# Tuning an antibody against a tail assembly chaperone

The target was a tail assembly chaperone, or possibly one domain of it. Its binding site consisted of a largely polar loop and neighboring helices bearing acidic and hydrophobic side chains.

Target sequence: MATTKKSETKKTNSELALEAHDREVKNAKQAKTSEMENMMGKTKEITLCKGTDKEYTVVLQFPGVGRAMEIEDIAANRYNNLALSIFMQECVKDVIVSPKISSVNYWNSHPGLDELTPQVVNFLNKGLAGQL

Starting antibody Fv: VH: QVQLVQSGAEVKKPGASVKVSCKASGYTFIFYSINWVRQAPGQGLEWMGWINPHFGKTNYAQKVQGRVTMTADTSTSTAYMDLRSLRSDDTAVYYCARIDEGPSGEVKVVWGQGTTVTVSS VL: DIVMTQTPLSLSVTPGQPASISCKSSQSLLDSDGDTGLYWYLQKPGQPPQLLIYKASNRASGVPDRFSGSGSGTDFTLKISRVEAEDVGIYYCMQDLHNPPTFGQGTKVEIK

Here is the predicted structure of the unmutated complex.
């Protein structure tokens, strides 16, 4: 009639020992400090317009948590959307560090602004989350 | 073609929770906030809050503060509204909406189709 | 919270005739840029709201020119120059200048 089904695979002693070791290493790492690696100054290289004759490289640098939060605060419009012009105007100051760009007018004569902007947002988010 | 598609109707008991989804398409999700608005049967519209996906900031209506969590998953372009400790007066159609203002000041609003949540004892 | 008061709450209109809806706010809706944070929505039966008028007097894209908005400060009016069958539904004014955004209680428009 109806039978009880057994669905679980039994782990070996060797597998259990490895899992216990991995858990112990993870716990010790976490218990060491609540402090993390400093995110300020970490960089990311982005290649824009890849595979075209207009290809170029941009280097981002994390400006620190305080500056990143300031950018978040001032780059919100009245509908709480990202105010793209304000956001990029702030980011060329101390987030987009190569090439040296003095204003968003740089993209009047360079392609890839639409490709770059989401990546700058994501970079700042990762820095704020301690994940650079 | 900007579009917001919401999850299906839910029936809940008082004290339960509900999580409504709002899937966005046709635009760059992380650039725009998502607002949540509800409408009880036979009643007017009530703003519940917003989330901006780019920075994960939220603002909640005072009446639901402490019971609501709004989140966004940028990998799936989906916003969520989680309402906890449900009461019978939470029975409503729940809408998500995206408001956009162009550089000339023109405003466009896209609404989801609505999600009916019924809370009954 | 800013109170948005609509009058009338119900309106029965002969097709082809005009309709007018008043919305009054408890505080000025004029912002520092000179824009007015007043919006009109129509909710047709069984549908989500749709934007008709933004910033007191501007028609949203695709809205027929028989709809017009006017007013300033605290007193606003939505006018429909000739009501058609597809105009039935509930009309809401909304302000978004002051947190939280608030809606009027709605004006039901129907054909008699």
């Amino acid at each position: 009639m109806a039978t009880t089904k057994k669905s679980e695979t039994k782990k070996t002693n060797s597998e259990l020992a490895l899992e216990a070791h991995d858990r112990e290493v993870k716990n010790a790492k976490q218990a060491k400090t609540s402090e993390m690696e400093n995110m300020m100054g970490k960089t990311k290289e982005i290649t824009l317009c890849k595979g075209t004759d207009k290809e170029y490289t941009v280097v981002l640098q994390f400006p620190g948590v305080g500056r990143a939060m300031e950018i978040e605060d001032i780059a919100a419009n009245r509908y709480n959307n990202l105010a793209l012009s304000i956001f990029m105007q702030e980011c060329v100051k101390d987030v987009i560090v190569s090439p040296k760009i003095s204003s968003v007018n740089y993209w009047n004569s360079h392609p890839g602004l639409d490709e770059l902007t989401p990546q700058v947002v994501n970079f700042l988010n990762k820095g704020l989350a301690g994940q650079l | 073609q900007v579009q917001l598609v919401q999850s299906g109707a839910e029936v809940k008991k008082p004290g339960a929770s509900v999580k409504v989804s709002c899937k966005a398409s046709g635009y760059t999700f992380i650039f725009y906030s998502i607002n949540w608005v509800r409408q009880a049967p036979g009643q007017g519209l009530e703003w519940m809050g917003w989330i901006n996906p780019h920075f994960g900031k939220t603002n909640y209506a005072q009446k639901v503060q402490g019971r609501v969590t709004m989140t966004a998953d940028t990998s799936t372009s989906t916003a969520y509204m989680d309402l906890r400790s449900l009461r019978s007066d939470d029975t409503a159609v729940y809408y998500c909406a995206r408001i956009d203002e162009g550089p000339s000041g023109e405003v466009k609003v896209v609404w989801g189709q609505g999600t009916t949540v019924t809370v009954s004892s | 919270d800013i109170v948005m008061t609509q009058t009338p709450l119900s309106l029965s209109v002969t097709p082809g005739q005009p309709a007018s809806i008043s919305c009054k706010s408890s505080q000025s809706l004029l912002d520092s840029d000179g824009d007015t944070g007043l919006y009109w929505y129509l909710q047709k039966p069984g549908q989500p709201p749709q934007l008709l008028i933004y910033k007191a007097s501007n028609r949203a894209s695709g809205v027929p020119d028989r709809f017009s908005g006017s007013g300033s400060g605290t007193d606003f009016t939505l006018k429909i120059s000739r009501v058609e069958a597809e105009d039935v539904g509930i009309y809401y004014c909304m302000q978004d200048l002051h947190n939280p955004p608030t809606f009027g209680q709605g004006t039901k428009v129907e054909i008699k």

All structures and binding effects described here were computed rather than measured. H: and L: mark the antibody's heavy and light chains, each numbered sequentially, and target residues have no prefix.

At the start, the antibody surrounded the loop from R78 to L82, while H:I30 and H:F31 rested on the helix around P118. Each design was built on the best one so far, called the template.

## 1. H:S33D + L:K55S + L:D96E

For the binder carrying H:S33D + L:K55S + L:D96E, predicted association with the target was strongly disfavored relative to the starting antibody. H:S33 had fitted against N80 and hydrogen-bonded to its backbone, whereas both light-chain residues had only grazed Y79. No reliable pose emerged, so any explanation is tentative, but aspartate may have been costly to bury against the loop.

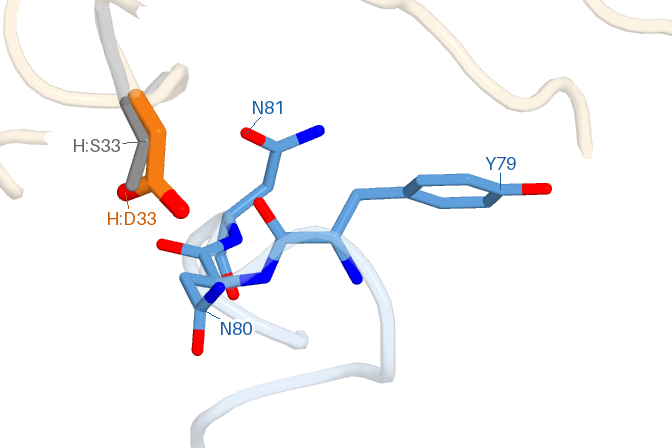
H:S33D overlaid on the template's pose near Y79, N80 and N81, with the old side chain gray, the new one orange and target residues blue. Only one of the repeated predictions is pictured each time, with dashes for its possible hydrogen bonds; some don't hold up in repeat predictions, and the text doesn't count them.

## 2. H:S33A + H:H54N + H:I99P

There was reason to expect that H:S33A + H:H54N + H:I99P made binding weaker. Alanine lacked the hydroxyl that had bonded to N80. H:N54 lay against V121, giving up contacts with N81, L82 and N125, and H:F55 left L82. Proline preserved the contacts of H:I99. No single mutation could be blamed, and the template stayed.

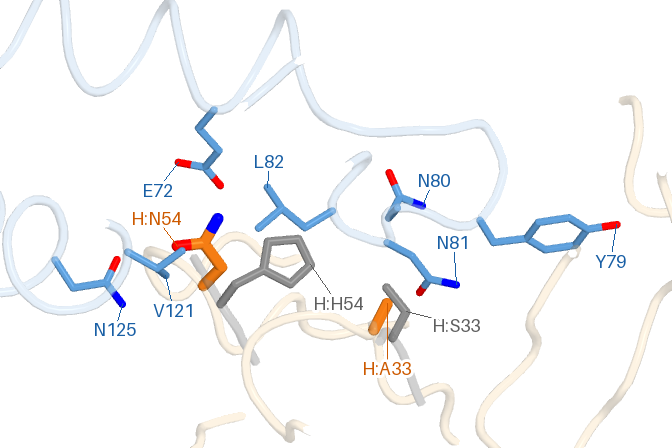
H:H54N and H:S33A, with N80, N81, L82, V121 and N125.

## 3. H:F31Y + H:N52R + H:H54S

As a result of H:F31Y + H:N52R + H:H54S, predicted affinity was gained. H:Y31 kept the backbone hydrogen bond to L82 and the packing against L84, T117 and P118. The longer H:R52 settled against N80, while H:S54 made only glancing contacts and H:F55 traded L82 for L128. Shrinking one side chain may have made room for its larger neighbor. This design became the template.

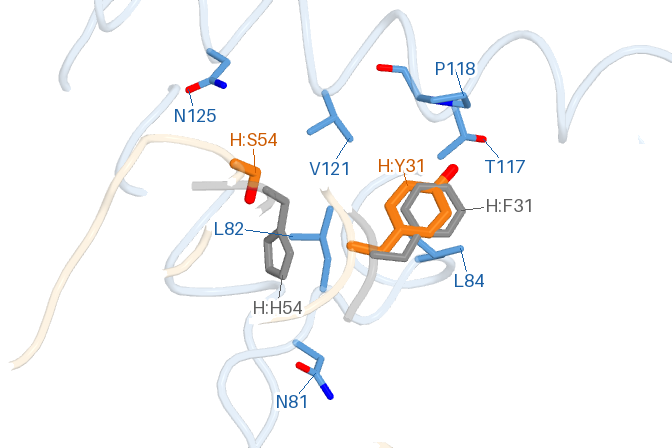
H:F31Y and H:H54S, with L82, L84, T117, P118 and N125.

## 4. H:S33A + H:P53T + H:V107I

When H:S33A + H:P53T + H:V107I was applied, binding was predicted to strengthen. Isoleucine, one carbon larger than valine, turned a marginal contact with Y79 into steady packing. H:T53 made no lasting contact, but replacing proline may have relaxed its loop, where H:F55 gained F87 and V121. H:A33 lost serine's side-chain hydrogen bonds yet still fitted against N80. Its presence in the weaker design 2 showed why a mutation cannot be judged from one combination. All three were carried forward.

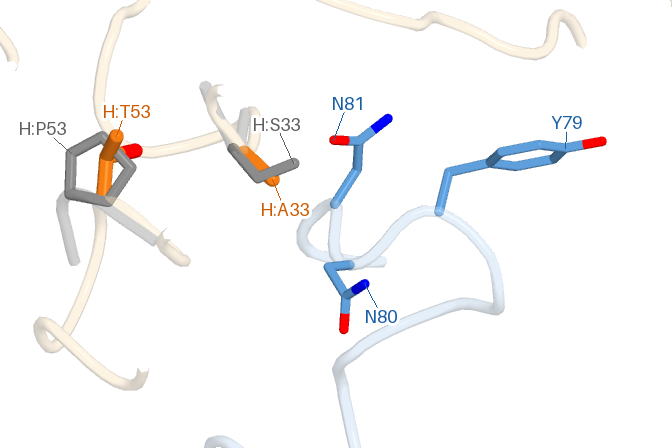
H:S33A and H:P53T, with Y79, N80 and N81.

## 5. H:Y32L + H:K57H + H:I107H

H:Y32L + H:K57H + H:I107H rendered the modelled binder far less potent at binding than the template. Histidine, shorter than lysine and mostly neutral, did not maintain the salt bridge from H:K57 to D73. H:H107 hydrogen-bonded to Y79, but H:I99 and L:Y39 lost their hold on that residue. H:L32 still touched N81. The mutations were dropped.

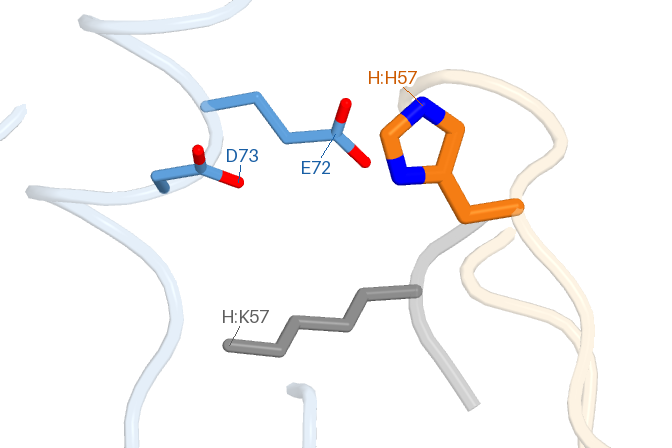
H:K57H, with E72 and D73.

## 6. H:I30R + H:Y32N + L:D31N + L:Y39K

Under H:I30R + H:Y32N + L:D31N + L:Y39K, the computed interface became much weaker. H:I30 had covered the nonpolar P118 and V121, which arginine merely brushed, and neutralizing L:D31 removed its salt bridge to R78. H:N32 added a hydrogen bond to N81 and L:K39 retained one to Y79, apparently too little to compensate. The template stayed.

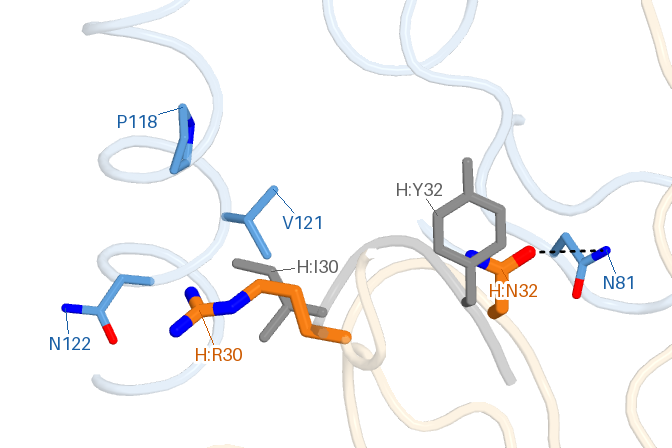
H:I30R and H:Y32N, with N81, P118, V121 and N122.

## 7. H:Y31I + H:W50E + H:S54N

With H:Y31I + H:W50E + H:S54N, predicted association was heavily disfavored relative to the template. H:I31 kept the backbone bond to L82 but no longer reached T117 or P118. H:E50 hydrogen-bonded to N80, while H:R52 lost the contacts it had by then developed: a salt bridge to D73, packing against A76 and a hydrogen bond to N80. The new carboxylate may have diverted the arginine. Nothing was retained.

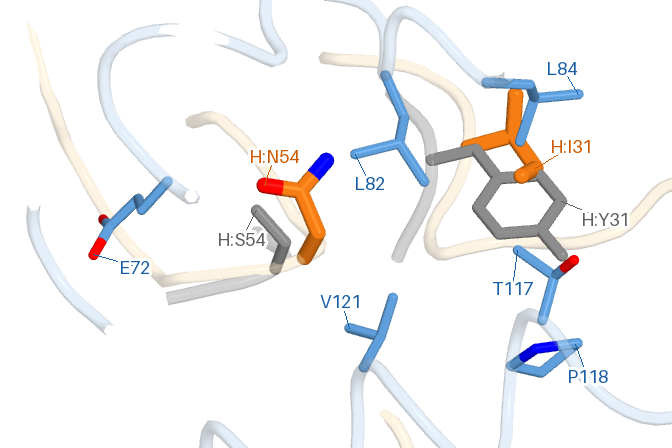
H:Y31I and H:S54N, with E72, L82, L84, T117 and P118.

## 8. H:R52Y + H:D100Y + L:K55G

There was reason to expect much weaker binding from H:R52Y + H:D100Y + L:K55G. H:Y52 hydrogen-bonded to the backbone of E72, A75 and A76 but could not replace the salt bridge to D73, suggesting that charge mattered beside this acidic patch. The other new residues made no stable contact. The pose shifted, and R78 switched partners from L:D31 to H:E101. The template was unchanged.

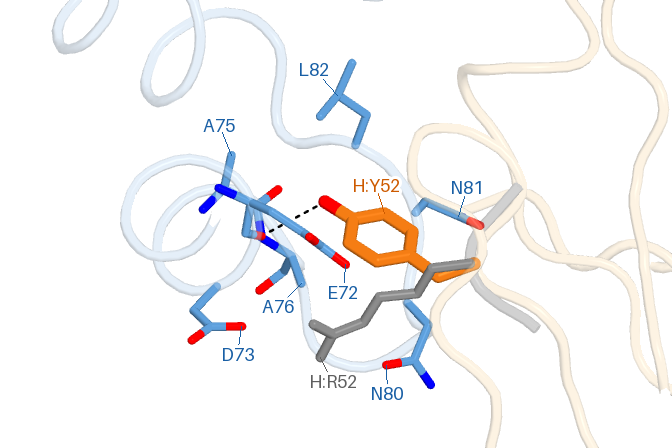
H:R52Y, with E72, D73, A75, A76 and N80.

## 9. H:G102T + H:G105S + L:G37Q + L:P101Y

As a result of H:G102T + H:G105S + L:G37Q + L:P101Y, the binder gained predicted affinity. Where glycine had offered no side chain, L:Q37 lay along R78 and hydrogen-bonded to both R78 and Y79. L:Y101 only skimmed the loop, and neither heavy-chain mutation made steady contact.

The pose shifted, giving E72 a salt bridge with H:R52 and hydrogen bonds with H:S54 and the H:F55 backbone. These gains plausibly outweighed the loss of the L:D31 salt bridge to R78 and of H:F55 packing against F87. All four mutations entered the template.

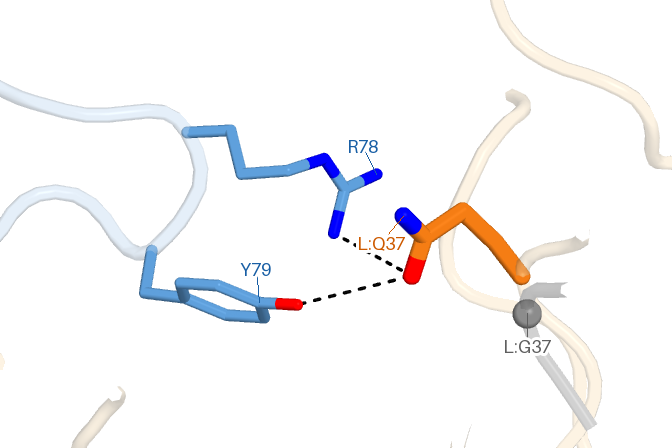
L:G37Q, with R78 and Y79.

## 10. H:W50H + H:F55K + H:I99V

When H:W50H + H:F55K + H:I99V was applied, binding was expected to weaken sharply. H:F55 had rested against V121, L124, N125 and L128, a mostly hydrophobic surface that charged lysine abandoned. The recently gained bonds to E72 also disappeared. H:H50 and H:V99 preserved their predecessors' contacts, making lysine the likeliest cause, though it was not tested alone. The design was set aside.

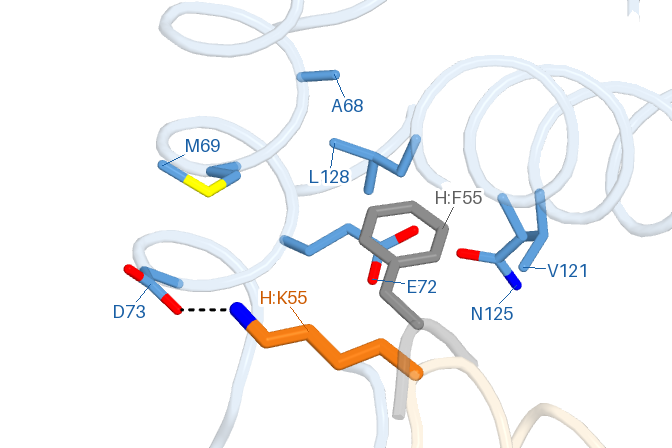
H:F55K, with E72, V121, N125 and L128.

## 11. H:Y32S + H:I34D + H:R52F + H:E101F

H:Y32S + H:I34D + H:R52F + H:E101F was predicted to leave the antibody a far less potent binder. No dependable pose was available to explain why. Phenylalanine could not supply the salt bridges that H:R52 had made to E72 and D73, and aspartate at H:34, a typically buried position, might have disturbed the fold. Packing by H:Y32 against N81 and H:E101 against Y79 was also at risk. The template stayed.

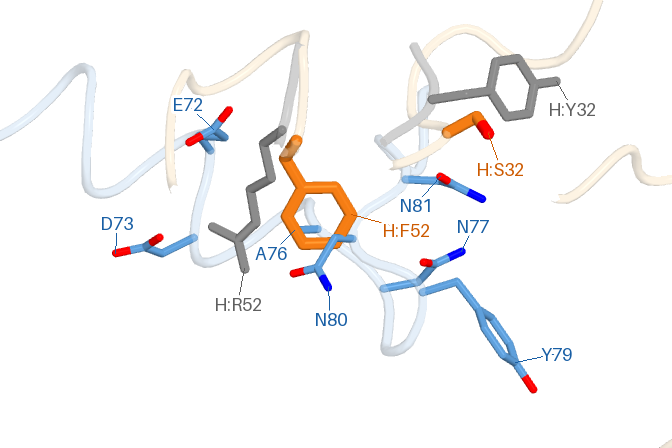
H:R52F and H:Y32S overlaid on the template's pose, with E72, D73, N80 and N81.

## 12. H:Y31F + H:A33Q + H:E101S

Under H:Y31F + H:A33Q + H:E101S, the predicted interface became far weaker, and the antibody could not be placed with confidence. Phenylalanine had already been accommodated at H:31, so suspicion fell elsewhere. Glutamine may have been too large for alanine's spot against N80, and serine too short to reach Y79. None was kept.

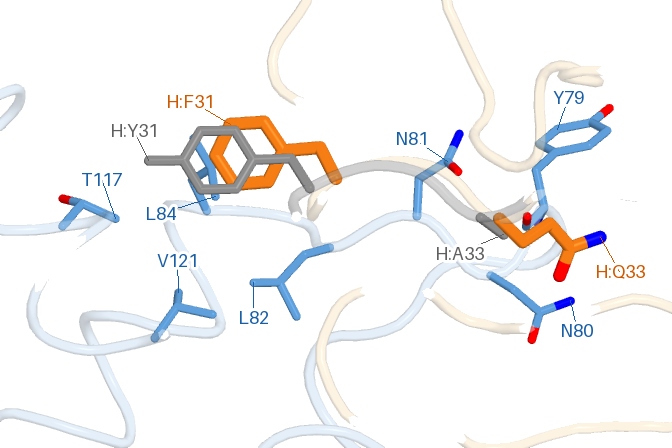
H:Y31F and H:A33Q overlaid on the template's pose, with N80, N81, L82 and L84.

## 13. H:I30T + H:Y32S + H:R52F

For the binder carrying H:I30T + H:Y32S + H:R52F, computed association was strongly disfavored, again without a trustworthy pose. The template had used these positions to contact P118 and V121, N81, and the acidic pair E72 and D73, respectively. Two mutations were shared with design 11, suggesting that H:I34D had not been that design's only problem. The template remained.

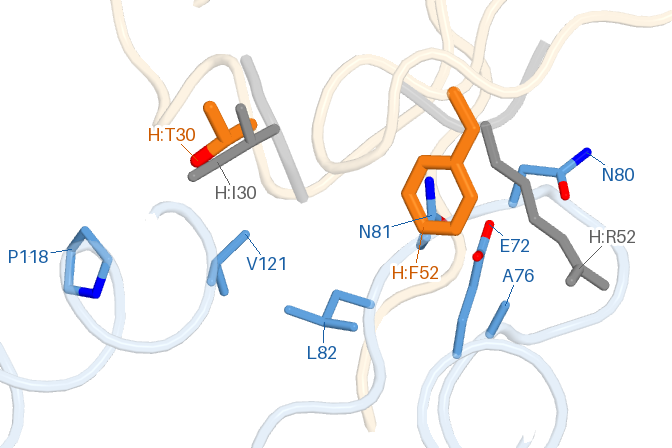
H:R52F and H:I30T, with E72, A76, N80, P118 and V121.

## 14. H:Y31F + H:Y32N + H:S54H + L:D31I

H:Y31F + H:Y32N + H:S54H + L:D31I gave reason to expect much weaker binding. E72 lost its bonds to H:52, H:54 and H:55, perhaps because histidine could not fit where serine had. L:I31 leaned on R78, but L:Q37 lost its hydrogen bond there. H:F31 preserved the aromatic packing, and new hydrogen bonds from H:N32 to N81 and L:Y101 to N80 did not rescue the design, which was dropped.

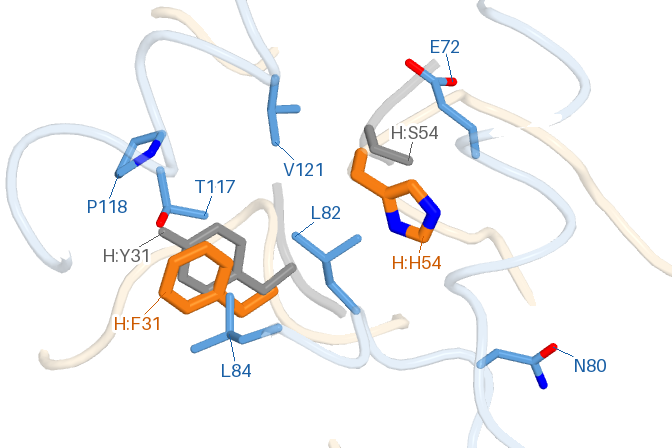
H:Y31F and H:S54H, with E72, L82, L84, T117 and P118.

## 15. H:Y31F + H:I99R + L:Q37G

As a result of H:Y31F + H:I99R + L:Q37G, predicted affinity was neither appreciably gained nor lost. H:F31 retained tyrosine's contacts and added V121, while H:R99 still lay against Y79 and bonded to N81 through its backbone. The hydrogen bonds of L:Q37 vanished, as did one from the L:D96 backbone to R78, but the L:D31 salt bridge returned and may have compensated. The template was kept.

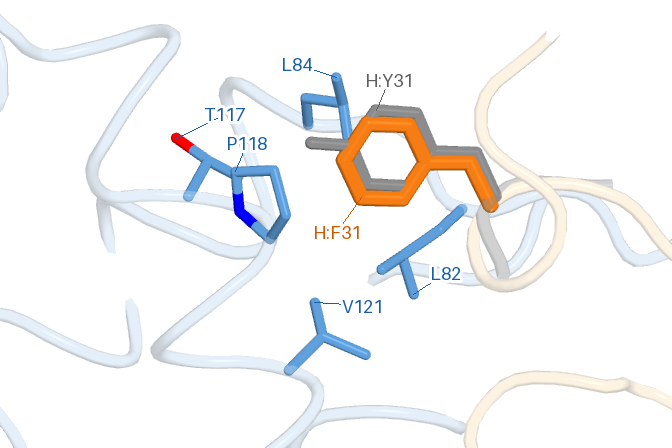
H:Y31F, with L82, L84, T117, P118 and V121.

## 16. H:Y31N + H:I107V + L:Q37R

When H:Y31N + H:I107V + L:Q37R was applied, modelled binding weakened greatly. H:N31 kept only the backbone bond to L82, valine scarcely reached Y79, and L:R37 put a positive charge beside R78. The three bonds to E72 were also lost. Salt bridges from H:E101 and L:D31 to R78 apparently could not offset these changes, and the template stood.

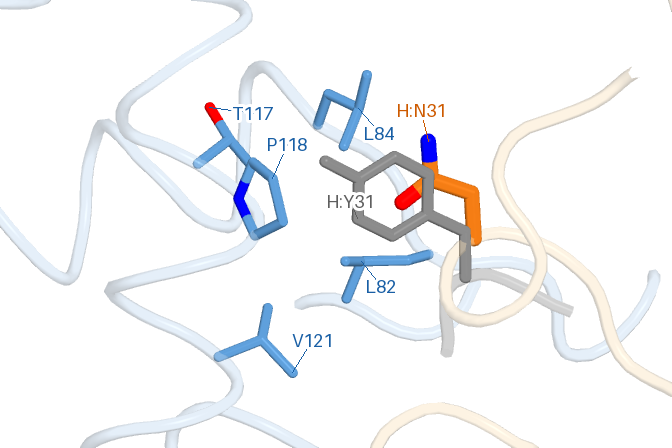
H:Y31N, with L82, L84, T117, P118 and V121.

## The resulting antibody

Design 9 was the best overall, combining its own mutations with those of designs 3 and 4. It was predicted to bind far better than the starting antibody, with a confidently modelled interface.

Final sequence: VH: QVQLVQSGAEVKKPGASVKVSCKASGYTFIYYAINWVRQAPGQGLEWMGWIRTSFGKTNYAQKVQGRVTMTADTSTSTAYMDLRSLRSDDTAVYYCARIDETPSSEIKVVWGQGTTVTVSS VL: DIVMTQTPLSLSVTPGQPASISCKSSQSLLDSDGDTQLYWYLQKPGQPPQLLIYKASNRASGVPDRFSGSGSGTDFTLKISRVEAEDVGIYYCMQDLHNPYTFGQGTKVEIK

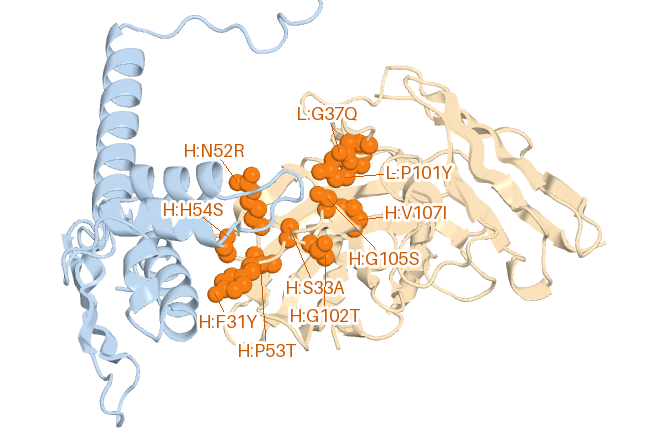
The whole final complex, with the target pale blue, the binder pale orange and side chains that differ from the start as orange spheres.

## What this target wants from a binder

Because mutations always came in groups, these preferences are inferences. On the hydrophobic surface, the predictions favored nonpolar H:I30, an aromatic ring at H:31 against L84, T117 and P118, and H:F55 against V121, L124 and L128. Beside E72 and D73, they favored positive charges at H:52 and H:57, with a small hydrogen-bonding serine at H:54.

Around the target's loop, they favored a small residue at H:33, aromatic H:Y32 and H:W50 against N81 and N80, and H:I107 and L:Y39 against Y79. R78 accepted either glutamine at L:37 or aspartate at L:31 as a partner, and H:99 appeared tolerant of another long side chain.

The predictions disfavored combinations that put bulk or charge at H:33, placed charges on the hydrophobic surface, removed the ring at H:31 or the positive charges facing D73, or set another arginine beside R78. Extra hydrogen bonds did not make up for those changes.